Recognition of a lysozyme family protein by a helical minibinder

A protein surface that mixes exposed hydrocarbon with charges and backbone polar groups poses a double problem. A partner has to cover the nonpolar side chains while compensating the polar groups for the water it displaces. The target here, a lysozyme family protein from Spirosomataceae, presents such a surface to a minibinder of 71 residues. All structures and binding outcomes described are computed rather than measured.

Target sequence: MNKKKFILTVGIVLKSAIAFPADFNRYFPHLLKAEGVLFTVTQYDRGGATKYGVTLSTYKRACLRAIALACDKDADGKVSAFDLALTTQHDIKPIYKAMYWNYANAQTIHNQAIAETIVDILVNCGPGKDKANVKAIQRIVGATPDGVFGTATIRKINKANPGKLYSKIYQYRTHYYQAIGVGNQRKFLRGWLNRIENLKKIHLHEKYI

Starting binder sequence: MKIEFNIDKNPRFSPDIKRALKAYQSAISNGADPETIDSALADAISVLKKSGSFSDDEILEIIGEAARKNR

Predicted structure:
């Protein structure tokens, strides 16, 4: 479905107060802006390789689960840092959708910015030990904190005021980064806080919140 | 293993390797589109592998250092 056709349909339906699914294709460029596009390797640690923000371990998992295809890009019979280095945006996009967007059932969230900020937690922080980050979102919306983005949780998310919910999630993310950004992780704190501020600016500019 | 980080001074780098690494550095520093950076990276990896002169770990170190020197 092309954007013009979808936009026309959505425009008609919006006057009827019908929900629109959040769109991964709108998030992906925001995500890449935050993650960057470069292949990077931690000096002397090939296990620290990333490209488009995807780690080698994540790439290997996507390949084992058949989420990523054509994984042996240099045809050496294994999946290595070179295969990750040879990926393009086309190769990376389905990984982010399957492993993060679909994990949150984000296509069922009505507000684009809410969907994006929730998924961005999963991308940058993960679901947390014992699903702590998922449970925190559930508590914010008054859902049962079972650690699963099920139908009841999504209903609560969709009923919440988007501006107020966004602010509460932003506050949660700020405190999360401040709590872990200590000791030898302090050097990352500014970057983590800049990430959520930059994403918020995009969401305000695009008038989702 | 330590790799000489000055591309022009490294005696293990052939003219083809120097050219590929400099193209990769230039694509990054000039802010080329992602497709151009990806192509330059793929070319650099290919040239390093075809030389037969470097292990996989050495190639990753070379690529990593080339990108870091442009940051």
């Amino acid at each position: 479905m092309n954007k013009k056709k979808f936009i026309l349909t959505v425009g008609i339906v919006l006057k009827s107060a019908i929900a629109f699914p959040a769109d991964f294709n709108r998030y992906f460029p925001h995500l890449l802006k935050a993650e960057g596009v470069l292949f990077t390797v931690t000096q002397y640690d090939r296990g620290g390789a990333t490209k488009y923000g995807v780690t080698l371990s994540t790439y290997k998992r996507a390949c084992l689960r058949a989420i990523a295809l054509a994984c042996d890009k240099d045809a050496d019979g294994k999946v290595s840092a070179f295969d990750l280095a040879l990926t393009t945006q086309h190769d990376i996009k389905p990984i982010y959708k399957a492993m993060y967007w679909n994990y949150a059932n984000a296509q069922t969230i009505h507000n684009q910015a809410i969907a994006e900020t929730i998924v961005d937690i999963l991308v940058n922080c993960g679901p947390g030990k014992d699903k702590a980050n998922v449970k925190a979102i559930q508590r914010i919306v008054g859902a049962t904190p079972d650690g699963v983005f099920g139908t009841a949780t999504i209903r609560k998310i969709n009923k919440a005021n988007p501006g107020k919910l966004y602010s509460k999630i932003y506050q949660y993310r700020t405190h999360y980064y401040q709590a872990i950004g200590v000791g030898n992780q302090r050097k990352f704190l500014r970057g983590w806080l800049n990430r959520i501020e930059n994403l918020k600016k995009i969401h305000l500019h695009e008038k989702y919140i | 293993m330590k790799i000489e980080f000055n591309i022009d001074k490294n005696p293990r780098f052939s003219p083809d390797i120097k050219r590929a690494l400099k193209a990769y550095q230039s694509a990054i520093s000039n802010g080329a589109d992602p497709e151009t950076i990806d192509s330059a990276l793929a070319d650099a990896i290919s040239v390093l592998k075809k030389s037969g002169s470097f292990s996989d770990d050495e190639i990753l170190e070379i690529i990593g250092e080339a990108a870091r020197k442009n940051r």

The binder lays its second and third helices across target residues L38, F39 and F82, with R46, K51 and D74 of the target nearby. Each variant is made from, and compared with, the template, meaning the best design so far. Substitutions always refer to the binder.

The first variant is K2R+I63V+A67V. In the binder's third helix, I63 rests on target F39 and A67 grazes the same ring, while K2, in a loop, brushes target Y44. The substitutions are predicted to leave the binder about as potent as the template, which stays unchanged. V63 still meets F39, V67 lightly touches target L38, F39 and T40, and R2 has no lasting contact. A slightly smaller hydrophobe appears to suffice at position 63.

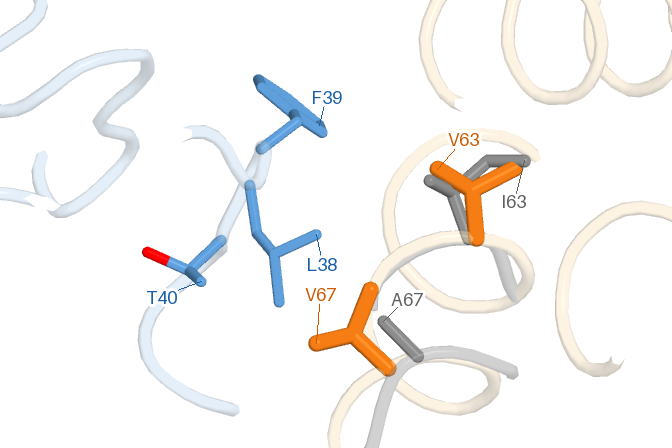
I63V and A67V beside target L38, F39 and T40, with old side chains in gray, new ones in orange and target residues in blue. Only one of the repeated predictions is pictured each time, with dashes for its possible hydrogen bonds; the discussion ignores those that don't recur across predictions.

D38S+K49L+D56K alters three charged residues. In the second helix, D38 forms a salt bridge with target K51 and a hydrogen bond to target Y52, while K49 pairs with target D74 and lies against target F82. D56, in the third helix, also touches that ring. Predicted binding drops sharply. The binder cannot be placed reliably, so its new contacts are unknown, but the loss of complementary charges is a plausible cause.

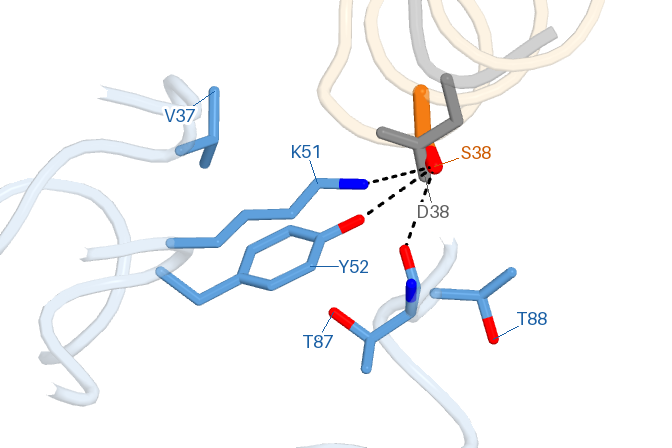
D38S with target V37, K51, Y52, T87 and T88.

In P34Q+L41I+R68Q, the second helix gives up P34, which contacts target V37, and L41, which spans target F39 and A85. The third gives up R68, a hydrogen bond donor to the backbone of target V41. Next to the template, this variant is expected to bind worse. Q34 gains a hydrogen bond to the V37 backbone and reaches target Y52 and Q89, but I41 loses A85 and Q68 only skims V41. The losses may outweigh the gain, although glutamine at position 34 could carry its own cost.

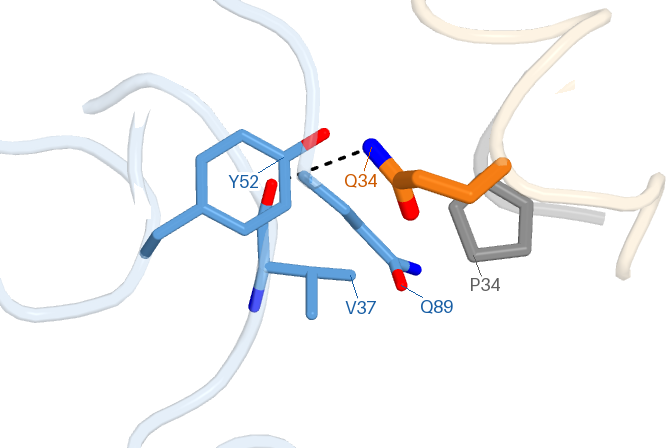
P34Q with target V37, Y52 and Q89.

I28L+K49E+D56W changes the first helix's contact with target L38, the lysine paired with target D74, and the aspartate beside target F82. Applied to the template, it strongly disfavors binding in the model, and no dependable bound arrangement emerges. Glutamate at position 49 would face another carboxylate in D74, so repulsion is a reasonable suspect, as is the bulk of tryptophan at position 56.

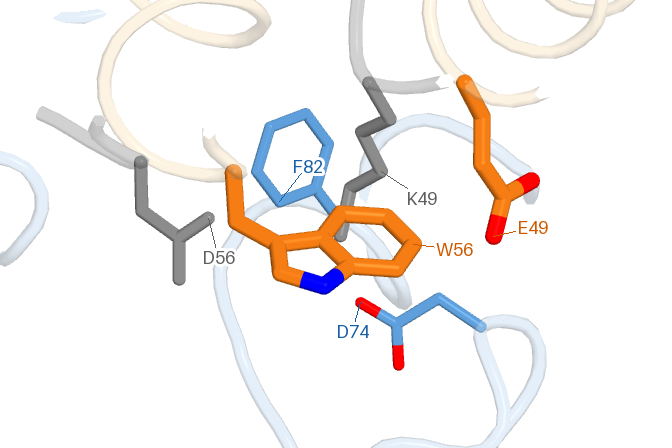
D56W and K49E with target D74 and F82.

Q25E+D33S+D57A replaces two residues with no regular target contact, Q25 in the first helix and D33 in a loop, along with D57 of the third helix, which forms a salt bridge with target R46. Predicted affinity increases, and the variant becomes the template. None of the new residues holds a steady contact, so the contacts do not explain the gain. The bridge to R46 is evidently dispensable here, perhaps because an exposed ion pair often barely repays the cost of stripping water from its charges.

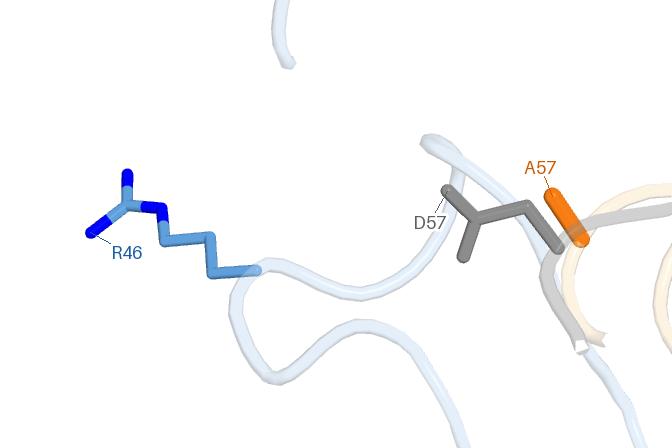
D57A with target R46.

A67T acts alone on the third-helix alanine that grazes target F39. The model suggests that it renders the binder more potent, and it is carried forward. T67 sits against target L38 and makes a hydrogen bond to the backbone of F39. Threonine resembles valine in shape but has a hydroxyl in place of one methyl. Since the earlier variant containing V67 brings no predicted gain, that hydroxyl is the likely source of the benefit, though the valine comes with other substitutions.

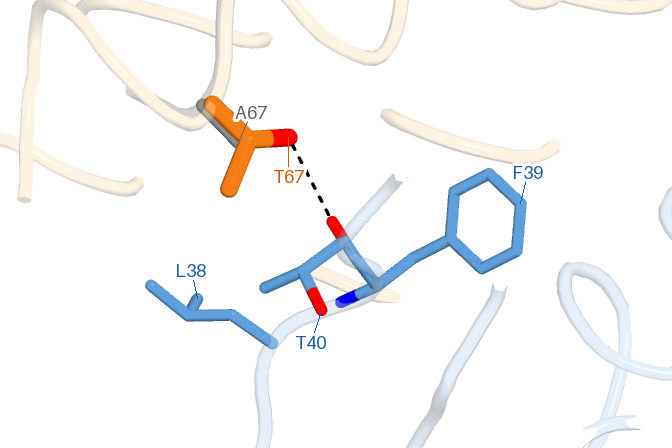
A67T with target L38, F39 and T40.

N70G removes a side chain at the end of the third helix that has no consistent contact with the target. Computed binding stays about level, and the template is kept. Glycine makes no contact either, and any added flexibility probably matters little so near the chain's end.

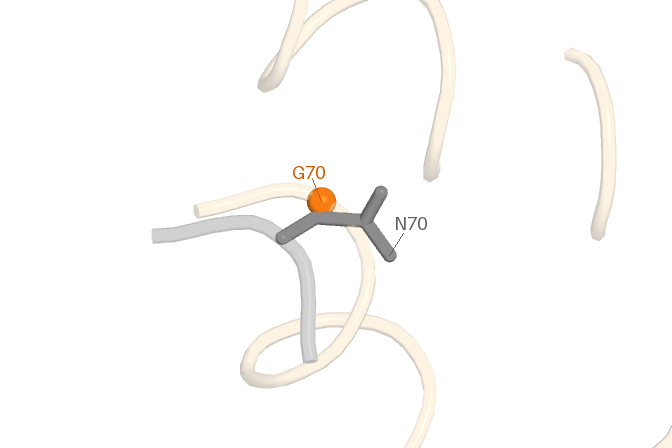
N70G, with no target residue close enough to be drawn.

E35K+A57R+L60A involves E35 of the second helix, which brushes target Q89, and A57, which brushes target R46. L60, in the third helix, nestles among target F39, R46, A81 and F82. Compared with the template, the variant is predicted to bind worse. K35 has no stable partner, R57 leans on target Y44, and A60 touches only Y44 and F82. The simplest inference is that a methyl group cannot fill the space that leucine occupies between the target's phenylalanines.

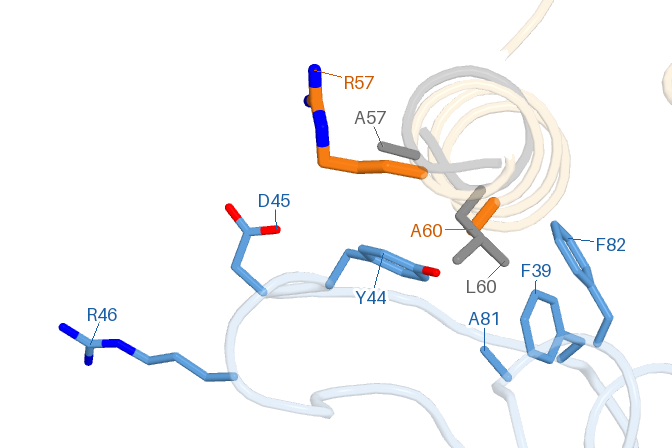
L60A and A57R with target F39, Y44, D45, R46, A81 and F82.

E35N+D56Y+R68M replaces the glutamate near target Q89, the aspartate on target F82, and the arginine that bonds to the target's V41 backbone and lies along its Q43. The combination is computed to disfavor binding heavily. Y56 contacts target S80 and F82 and hydrogen bonds to the backbone of target A81. However, N35 and M68 are disengaged, and binder R71 loses its hold on target L38. Methionine cannot replace arginine's hydrogen bond, so the binder's C-terminal end may loosen.

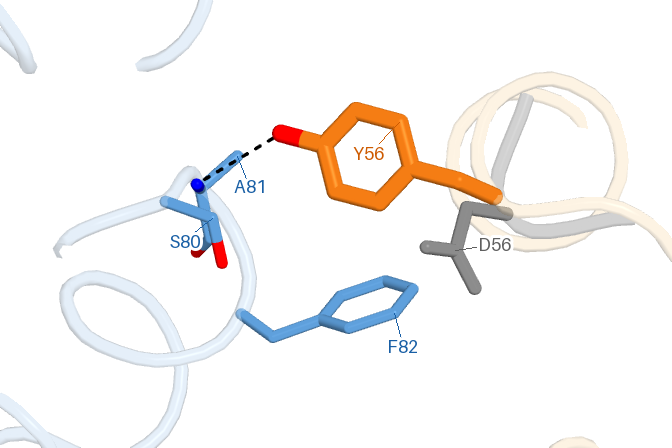
D56Y with target S80, A81 and F82.

Y24W+E35S+D56L revisits the same two acidic residues and enlarges Y24, which just reaches target F39 from the first helix. Modelled affinity decreases greatly. L56 keeps the contact with target F82, while W24 and S35 make none that persists. These small contact changes do not account for so large a loss. The aspartate may serve the binder's own structure, since acidic residues often stabilize the start of a helix.

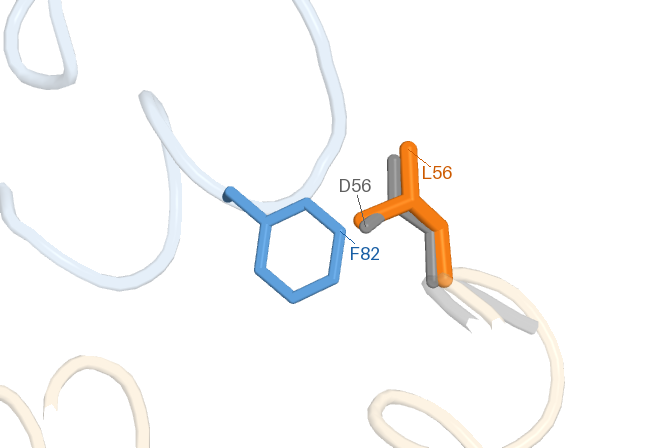
D56L with target F82.

L41M+L60Y+I63T changes three binder residues that converge on target F39, with L41 also touching target A85 and L60 also touching target R46, A81 and F82. By prediction, these substitutions render the binder far less potent than the template. No trustworthy placement is found. A flexible methionine, a bulky tyrosine and a polar threonine together probably spoil the close fit around the aromatic rings.

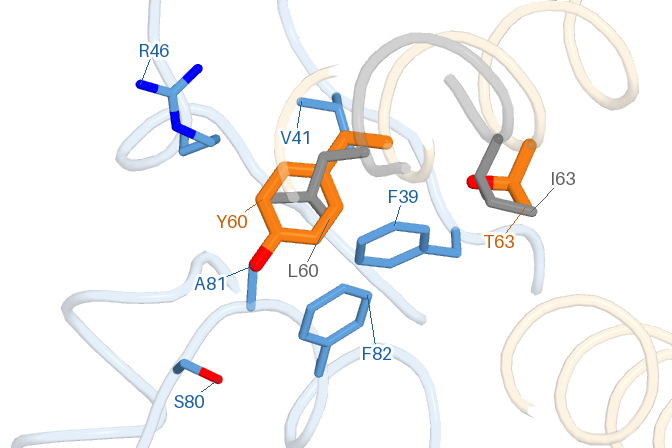
L60Y and I63T with target F39, V41, R46, S80, A81 and F82.

P34K exchanges only the proline that opens the second helix and rests on target V37. Expected binding drops steeply. K34 still touches V37, so the contacts offer no clear explanation. A long, positively charged side chain may be hard to accommodate here, or may interact poorly with the partial positive charge at the helix's N-terminal end.

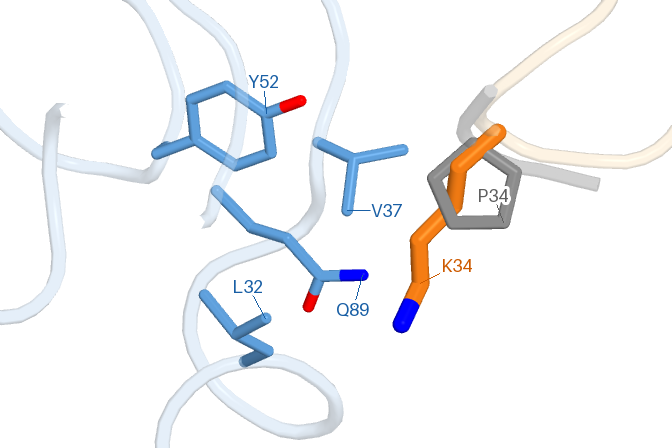
P34K with target L32, V37, Y52 and Q89.

P34A+E61F+R68K replaces that proline again, together with E61 of the third helix, which skims target Y44, and R68, which engages target V41 and Q43. Next to the template, the variant binds far worse in the model. A34 retains target V37, F61 lies against Y44, and K68 hydrogen bonds to Y44 instead of the V41 backbone. Lysine preserves the charge but lacks arginine's reach and hydrogen bonding geometry, which may be what this position requires.

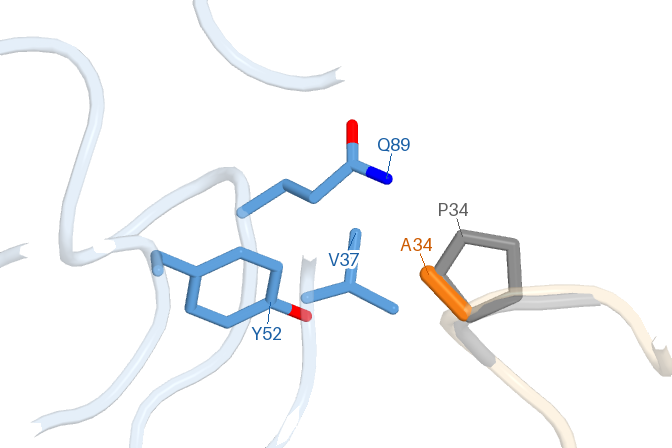
P34A with target V37, Y52 and Q89.

R12K+P34A+I59K alters a loop arginine with no steady target contact, the proline on target V37, and a third-helix isoleucine on target F82. Applied to the template, it is predicted to favor binding, and all three substitutions are kept. K12 remains uninvolved, A34 holds V37, and K59 lies against F82, presumably through its methylene groups. Elsewhere, binder I45 gains contact with target L86, and binder K49 now packs against its partner, target D74. The second helix may be seated more closely, though no single substitution can be credited. The result also suggests that the preceding variant's loss involves E61F or R68K more than P34A.

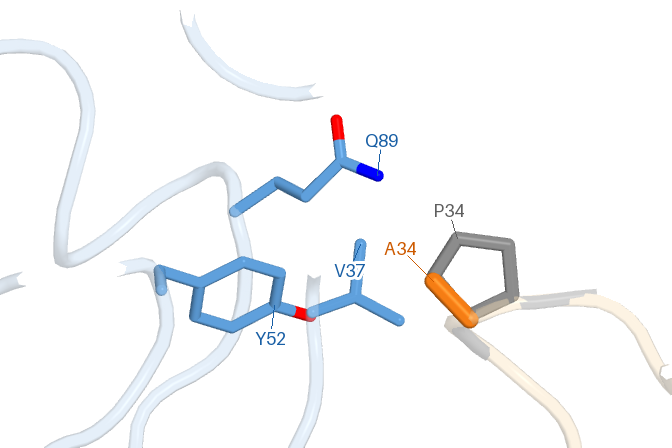
P34A beside target V37, Y52 and Q89.

A42I enlarges a second-helix alanine that only just meets target L86. Predicted affinity decreases greatly, and the template stands. I42 does press against L86, so added contact is not in itself a benefit. The branched side chain may act as a wedge that disturbs the seating of the helix.

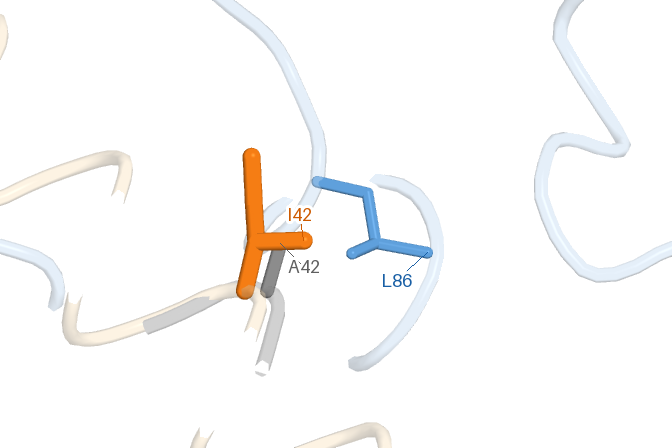
A42I with target L86.

The best design overall is the starting binder with R12K+Q25E+D33S+P34A+D57A+I59K+A67T. It is predicted to bind far better than the start, and its interface is modelled with confidence.

Final binder sequence: MKIEFNIDKNPKFSPDIKRALKAYESAISNGASAETIDSALADAISVLKKSGSFSDAEKLEIIGEATRKNR

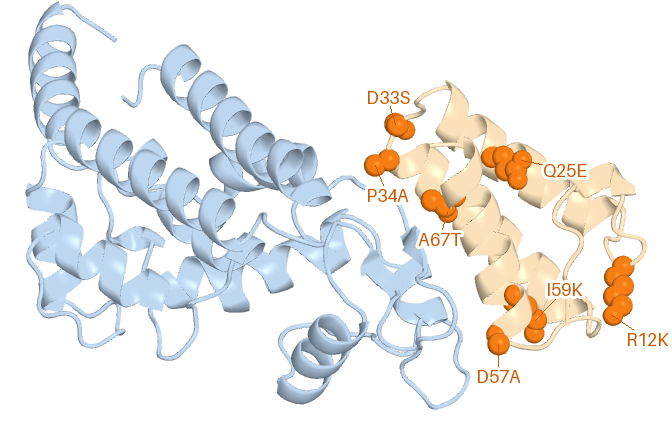
The whole final complex, with the target in pale blue, the binder in pale orange and side chains that differ from the start as orange spheres.

For this target, the predictions favor an aliphatic core in which binder L41, I45, L60 and I63 cover target F39 and F82, while binder I28 and I37 cover target L38. Valine appears tolerable at position 63, and lysine at position 59. Around the core they favor well-placed polar groups on the binder: D38 facing target K51 and Y52, K49 facing target D74, and T67 and R68 bonding to the target backbone at F39 and V41. Of these, only the threonine is tested in isolation. Binder D56 is also worth keeping, since every variant that replaces it fares far worse, although always alongside other substitutions.

The predictions favor compact residues at binder positions 34 and 42, and argue against lysine at the former and isoleucine at the latter. With less certainty, they discourage shrinking or enlarging binder L60, removing the charges that face target K51 and D74, and trading the backbone hydrogen bond of binder R68 for new contacts elsewhere.